# Changing a nanobody against transaldolase, variant by variant

The target is transaldolase, an enzyme of the pentose phosphate pathway. Its site is a patch of loops, with neighbouring strands and helices, that offers exposed prolines, charged side chains and accessible backbone.

Target sequence: MQFTNQATIEIYADGADINDMREMAKLPEVTGFTTNPSLMKRAGVTNYLAFAKQVVAEFPSMPVSFEVFTQDPDQIKEEATILSSLGPNVYVKVPILSLDGQPNINLLRELSNQGIKLNVTAITTKEQVRWALDALNPEVPAIVSLFVGRVADTGVDPTSFVICSSAMSYRYPNVKLLWASTREVDNIRQAEQSGLDIITVPPTILQKWLSRRDMTPADVALDTVRGFEEDIQALGFSILDDVADPVK

Starting nanobody: QVQLQESGGGLVAAGGSLRLSCAASGNISSIHEMGWYRQAPGKERELVASIGIFGGTNYADSVKGRFTISRDNAKNTVYLAMASLKPEDTAVYYCAAAAVDKKRRRRRRPDENYYWGQGTQVTVSS

Here is the predicted structure of the unmutated complex.
Amino acid sequence: MQFTNQATIEIYADGADINDMREMAKLPEVTGFTTNPSLMKRAGVTNYLAFAKQVVAEFPSMPVSFEVFTQDPDQIKEEATILSSLGPNVYVKVPILSLDGQPNINLLRELSNQGIKLNVTAITTKEQVRWALDALNPEVPAIVSLFVGRVADTGVDPTSFVICSSAMSYRYPNVKLLWASTREVDNIRQAEQSGLDIITVPPTILQKWLSRRDMTPADVALDTVRGFEEDIQALGFSILDDVADPVK
Amino acid sequence: QVQLQESGGGLVAAGGSLRLSCAASGNISSIHEMGWYRQAPGKERELVASIGIFGGTNYADSVKGRFTISRDNAKNTVYLAMASLKPEDTAVYYCAAAAVDKKRRRRRRPDENYYWGQGTQVTVSS
């Protein structure tokens, strides 16, 4: 699949490695960033606020999303204020559910009514989308992040979840729907065709897309055969040698 | 396309006042937020004050009660009235905005873009 700068969907890079982010920012197709705690741990981030300040300083013209870390609503409000104050391009990620499974609706409403741009995250049901949309101040820009790949991981076809969520969002002109938990390049096409506004894509999938986006499916067959040949040469396996020198 | 122009910086004695202004120009459909950030030499940039499309304000603790942000929507201009200035207020002050350009896009939602001014020096002598 091939995309142009004229695509109807925004592509964000999902990551927390500053070197990867610098490389992804060179791509004209990438227009924003999302991060999460697991990616920060893998990247060796040791000071979250220092990292967030660095990201905003290096990418001041791109939207960036940073997640709150605490579970107490008063502490979350304090974290959200600090993160939001880093720049006008910051969206603060807050999960739809608390650790005890209760919806964060009142917290989301309060933060949004204070003018904080939210990225409501970890949403996996249409009802949770409705909760987020109802909580958000309609005049404040926000992102609602659908964890589509995690729904699909249960074996459930996420098509209804995505399409119905897109339809619900039509009445909320300042809300952008985001496809998260991206598992493969074709998710970009699926998100665009479903009417979503943003897809966030991890570096491995962006690299796969870049290396193959000018290939037809037929070209992939030859590329695959060539890759097998390289692997066979590296392994040194030989059926014919084994036939000529059988071990009893 | 959108440009931010700051004015009103300069040298002032401690206890004095200054008024910064920042005018946004270009093909602007709407401005979601405007604000002021500052950076002293060798220090990290920090928020001073911001004002949203509906007048909601946010201030850094260090300036509450001394600085007032206001907005003139007809002129796409934000103002920072700074009173009771202290030497620690010395910094380059940057205007920043989150805005939607009038340039048509193919996306379902208008793109929000982010702009920064070139900065204006404020120096408070002790």

All structures and outcomes described here were computed, and none was measured. Residues are numbered sequentially along each chain, not by an antibody scheme.

In the starting model, the nanobody's Tyr37, Ala96, Tyr114 and Trp116 gathered around target Pro88, while an arginine-rich stretch of CDR3 reached toward target Glu10 and Asp197. Every change below is in the nanobody, and each variant was compared with the parent, the best design up to that point.

1. Arg109Lys, in CDR3, was expected to help. Arginine had hydrogen-bonded to the backbone of target Ser169, Tyr172 and Val175. Lysine kept these bonds, and added one to the Ser169 side chain and a salt bridge to target Asp197. Its compact charged tip may fit among these partners better than a broad guanidinium group. Nearby, nanobody Asp111 paired with target Lys176. This variant became the parent.

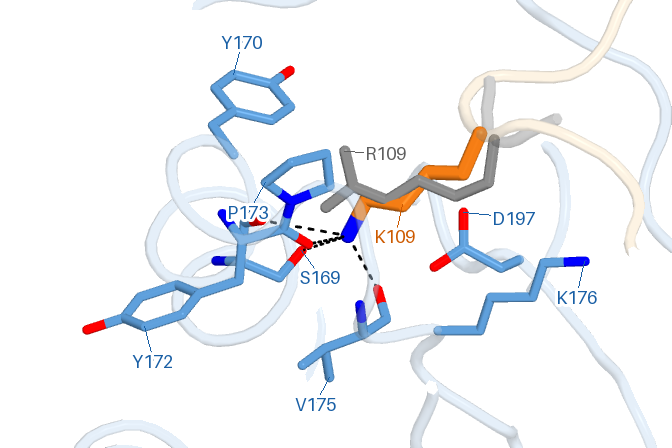
Arg109Lys beside target Ser169, Val175 and Asp197, with the old side chain in gray, the new one in orange and target residues in blue. Only one of the repeated predictions is pictured each time, with dashes for its possible hydrogen bonds; the discussion ignores those that don't recur across predictions.

2. Glu33Tyr/Arg108Tyr was expected to hurt badly. In CDR1, Tyr33 rested against target Pro88, which glutamate had only grazed. In CDR3, Tyr108 lay against target Tyr170 but gave up arginine's hydrogen bond to the target Gly195 backbone, and nanobody Arg106 and Lys109 also lost backbone bonds. The new ring contacts apparently did not repay those losses, though neither change was tested alone.

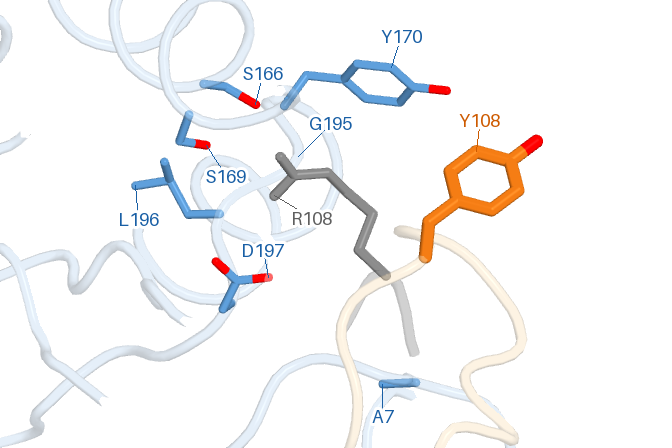
Arg108Tyr near target Tyr170, Gly195 and Asp197.

3. The CDR3 pair Ala96Phe/Tyr114Asn was also expected to hurt severely, and the model could not place this nanobody reliably. In the parent, Ala96 touched target Pro88, and Tyr114 spread across target Ser61, Met62, Pro63, Pro88 and Asn89. Phenylalanine may have crowded the patch, or asparagine may have been too small and polar to cover it.

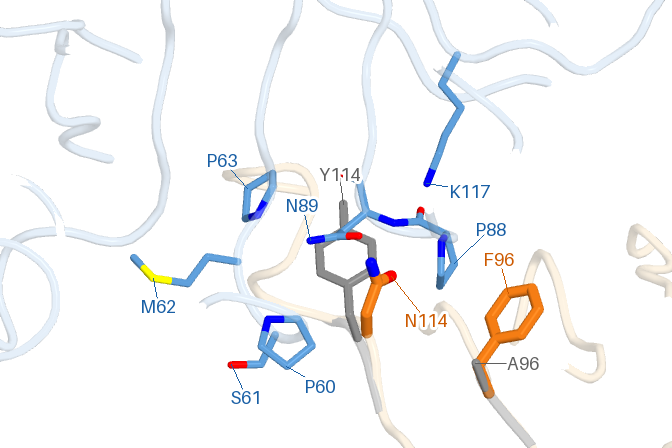
Ala96Phe/Tyr114Asn laid onto the parent's pose, near target Met62, Pro63 and Pro88.

4. Pro110Tyr, in CDR3, was expected to hurt. Proline had only brushed target Pro173 and Lys176. Tyrosine contacted target Pro141, Pro173 and Asn174, and formed a backbone-to-backbone hydrogen bond with Pro173, which proline, lacking an amide hydrogen, cannot donate. However, nanobody Arg106, Arg107 and Arg108 each lost a contact, suggesting that the local gain unsettled the rest of the loop. The parent stayed.

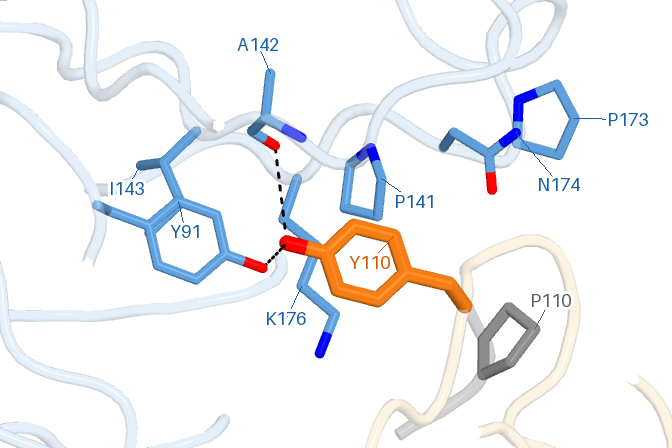
Pro110Tyr among target Pro141, Pro173, Asn174 and Lys176.

5. Gly56Ser/Pro110Tyr was expected to help. Tyr110 again bonded to the target Pro173 backbone and lay against Pro173 and Asn174. This time nanobody Arg107, leaving target Glu10, gained a hydrogen bond to the target Glu192 backbone and a contact with Gly195. The only difference from variant 4 was Ser56 in CDR2, so it mattered alongside Tyr110. Its faint touch on target Gln114, where glycine had no stable partner, hardly explains the reversal. Both changes were carried forward.

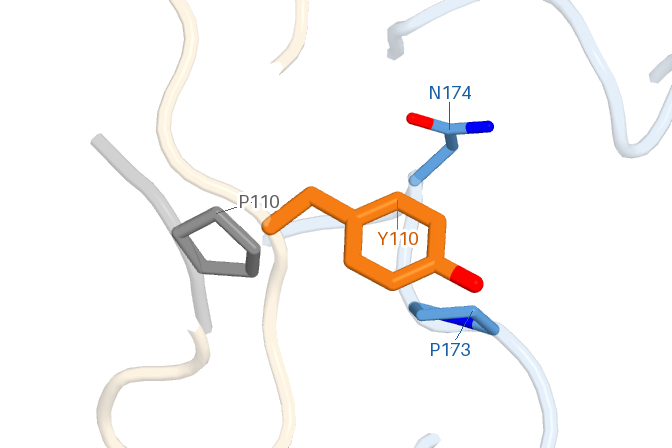
Pro110Tyr next to target Pro173 and Asn174.

6. With Arg106Asn/Arg108Tyr, both in CDR3, the changes were expected to hurt. Asn106 lost arginine's hydrogen bond to the target Thr8 backbone, while Tyr108 merely preserved a contact with target Tyr170. Nanobody Arg105 picked up a salt bridge to target Glu10, but Arg107 let go of target Glu192, Gly195 and Leu196. Removing two long, positive side chains may have weakened the loop's hold.

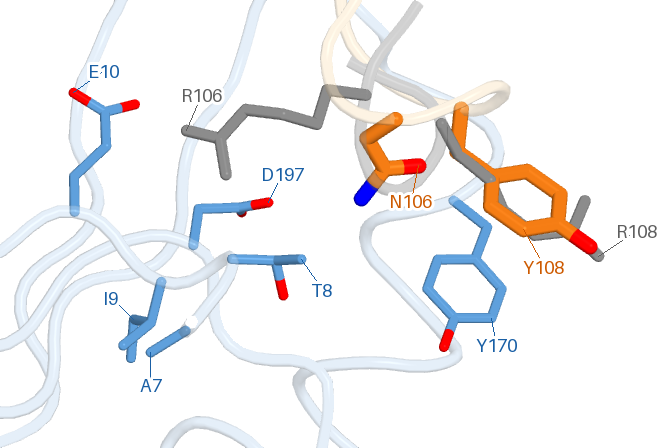
Arg106Asn/Arg108Tyr near target Thr8, Glu10, Tyr170 and Asp197.

7. Tyr110Leu was expected to hurt as well. Leucine kept the backbone bond to target Pro173 but lost the ring's packing against Pro173 and Asn174, and nanobody Arg107 again came away from the target. In this parent, the backbone bond alone seemed insufficient, and a flat ring probably suited the surface better than a branched side chain.

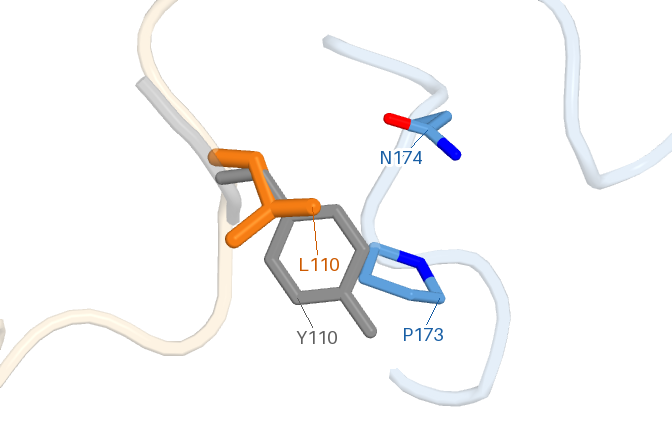
Tyr110Leu beside target Pro173 and Asn174.

8. Ser29Asp/Lys109Arg was expected to hurt substantially. Position 29, in CDR1, had no lasting partner in either form. Arg109 retained the salt bridge to target Asp197 but lost lysine's hydrogen bonds to target Ser169 and Val175 and its contact with Pro173. This fits the preference for lysine in variant 1, although Asp29 may have contributed indirectly.

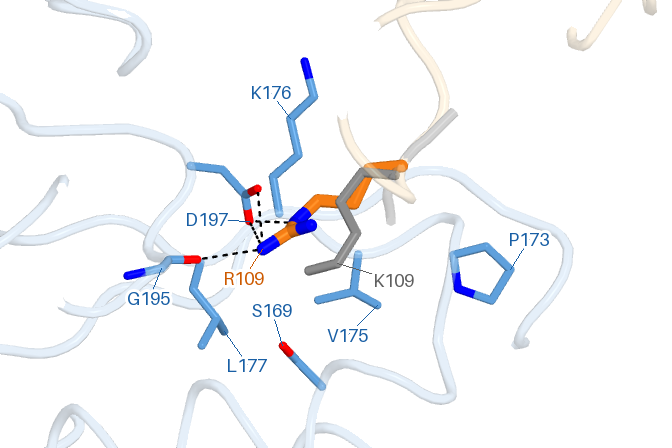
Lys109Arg near target Ser169, Pro173, Val175 and Asp197.

9. His32Arg/Arg108His was expected to hurt. In CDR1, Arg32 traded histidine's contact with target Pro141 for hydrogen bonds to target Asn174 and the Glu139 backbone. His108 stayed against target Tyr170 and added a hydrogen bond to it. Meanwhile, nanobody Arg106 lost its bond to target Thr8, and Lys109 its contact with target Lys176. The contacts give no clear explanation, but they show that new hydrogen bonds need not improve a design.

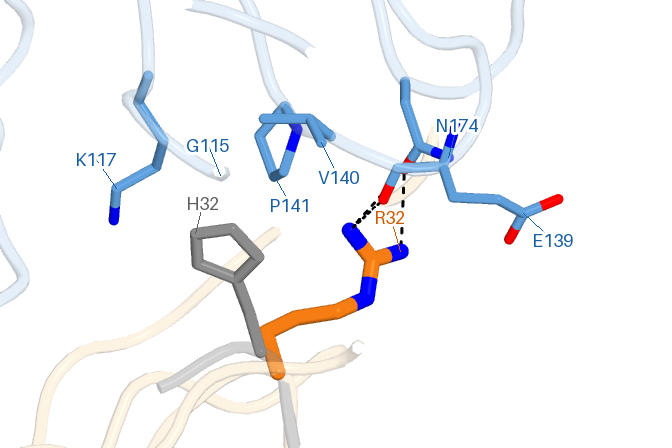
His32Arg near target Glu139, Pro141 and Asn174.

10. His32Asp/Ala97Ile was expected to hurt a great deal. Little changed locally: Asp32 still met target Pro141, and Ile97 in CDR3, like alanine, only skimmed target Pro88. Nanobody Tyr110 gained contacts, but Arg106 and Arg107 lost their bonds to target Thr8 and Glu192. A negative charge near target Glu139, or extra bulk at the base of CDR3, could have been responsible.

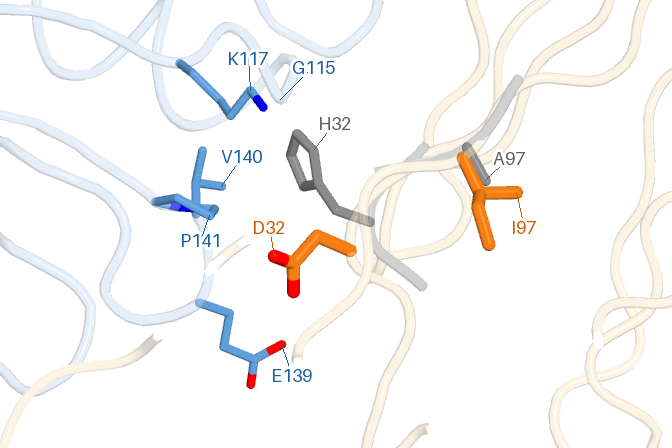
His32Asp/Ala97Ile, with target Lys117, Glu139 and Pro141 drawn.

11. Lys109Arg/Tyr110Phe was likewise expected to hurt heavily. Arg109 still bonded to target Ser169, Val175 and Asp197, but left Pro173. Phe110 shifted toward target Pro141, Val175 and Lys176, losing tyrosine's backbone bond to Pro173, and nanobody Arg107 lost contacts too. The loop appeared to have reseated, and the blame cannot be divided between the larger charged group and the missing hydroxyl.

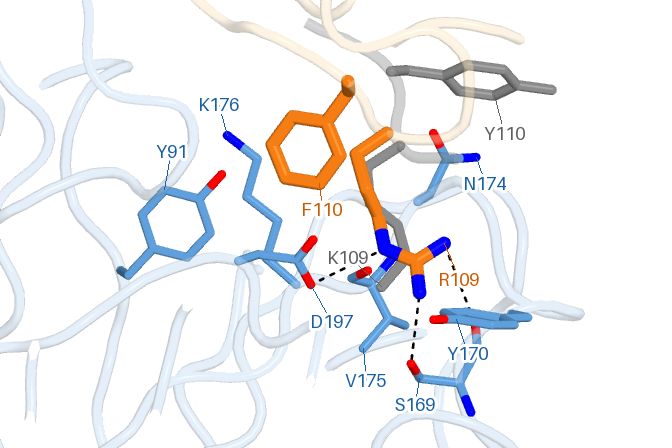
Lys109Arg/Tyr110Phe among target Ser169, Asn174, Lys176 and Asp197.

12. His32Asn/Phe54Leu was expected to help. Asn32 drew back to a light touch on target Pro141. In CDR2, Leu54 kept phenylalanine's contacts with target Asn113, Gly115, Asn137 and Val140 but dropped the one with Glu139. Smaller side chains may have settled more easily against these loops, though the contacts show no obvious gain and neither change can be credited alone. The pair joined the parent.

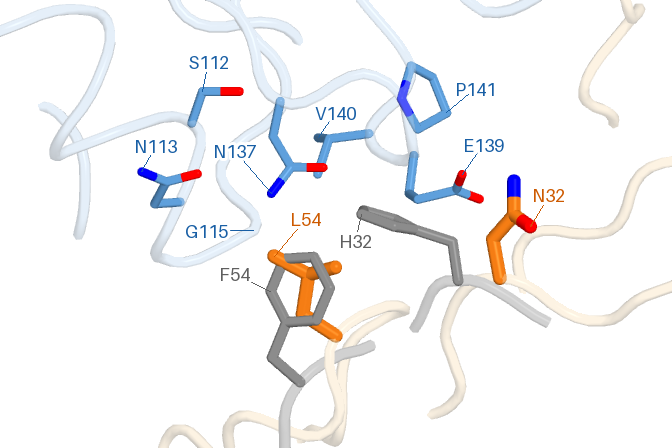
His32Asn/Phe54Leu near target Asn113, Gly115, Asn137, Val140 and Pro141.

13. Arg106Met was expected to hurt. In this parent, arginine lay against target Ala7, bonded to the Thr8 backbone and formed a salt bridge with Glu10. Methionine found no consistent partner, and neighbouring nanobody Arg107 and Tyr110 lost contacts. A long side chain without charge or hydrogen-bond donors seemed unable to do this job, in keeping with Asn106 in variant 6.

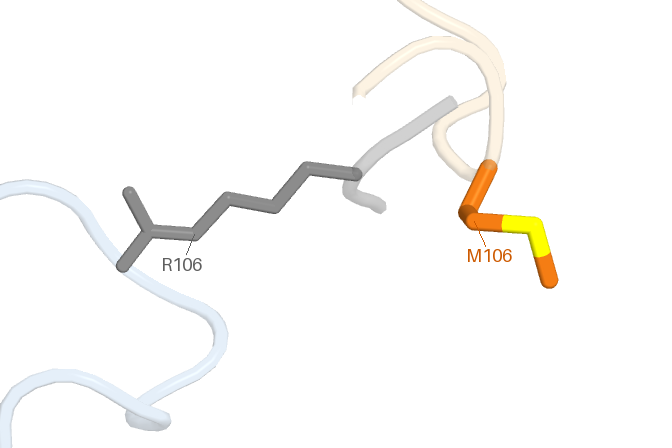
Arg106Met, with the parent laid onto the new pose and no target residue near enough to draw.

14. Ile53Leu/Arg105Ser was expected to hurt markedly. Both positions were peripheral: in CDR2, residue 53 grazed target Glu139 before and after, and in CDR3, residue 105 swapped a faint touch on target Pro173 for one on Ala7. Yet nanobody Leu54 lost target Asn113 and Asn137, and Arg106 lost its salt bridge to target Glu10. The replaced residues may have been positioning their neighbours.

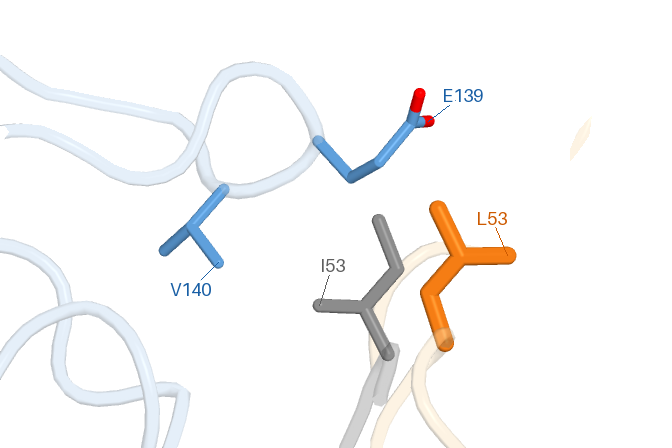
Ile53Leu beside target Glu139 and Val140.

The best design was variant 12, carrying His32Asn/Phe54Leu/Gly56Ser/Arg109Lys/Pro110Tyr. Together these changes were expected to help greatly relative to the start, and the interface was modelled with confidence.

Final nanobody: QVQLQESGGGLVAAGGSLRLSCAASGNISSINEMGWYRQAPGKERELVASIGILGSTNYADSVKGRFTISRDNAKNTVYLAMASLKPEDTAVYYCAAAAVDKKRRRRRKYDENYYWGQGTQVTVSS

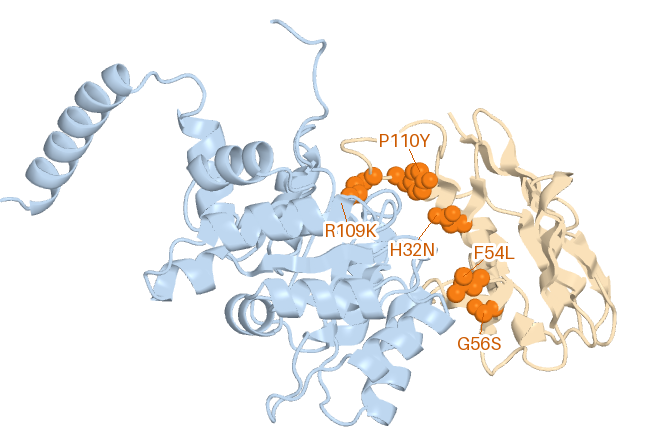
The whole final complex, with the target in pale blue, the nanobody in pale orange and side chains that differ from the start as orange spheres.

For this target, the predictions favor a binder that covers Pro88 with a small Ala96 and aromatic Tyr37, Tyr114 and Trp116. In CDR3 they favor Arg106 for target Thr8 and Glu10, Arg107 for the target backbone at Glu192 and Leu196, and a compact, positive Lys109 for target Ser169, Val175 and Asp197. The binder's Asp111 and Glu112 supply negative partners for target Lys176 and Lys117. Its Tyr110 suits target Pro173 but was favored only together with Ser56, and the smaller Asn32 and Leu54 were favored as a pair.

The predictions argue against removing arginine from binder positions 105, 106 or 108, although only 106 was tested alone. They also disfavor arginine at 109, leucine at 110, and the combinations that put a charge at 32 or paired bulk at 96 with loss of the ring at 114. Above all, they warn against gaining a local contact at the cost of the bonds that hold the rest of CDR3 to the target.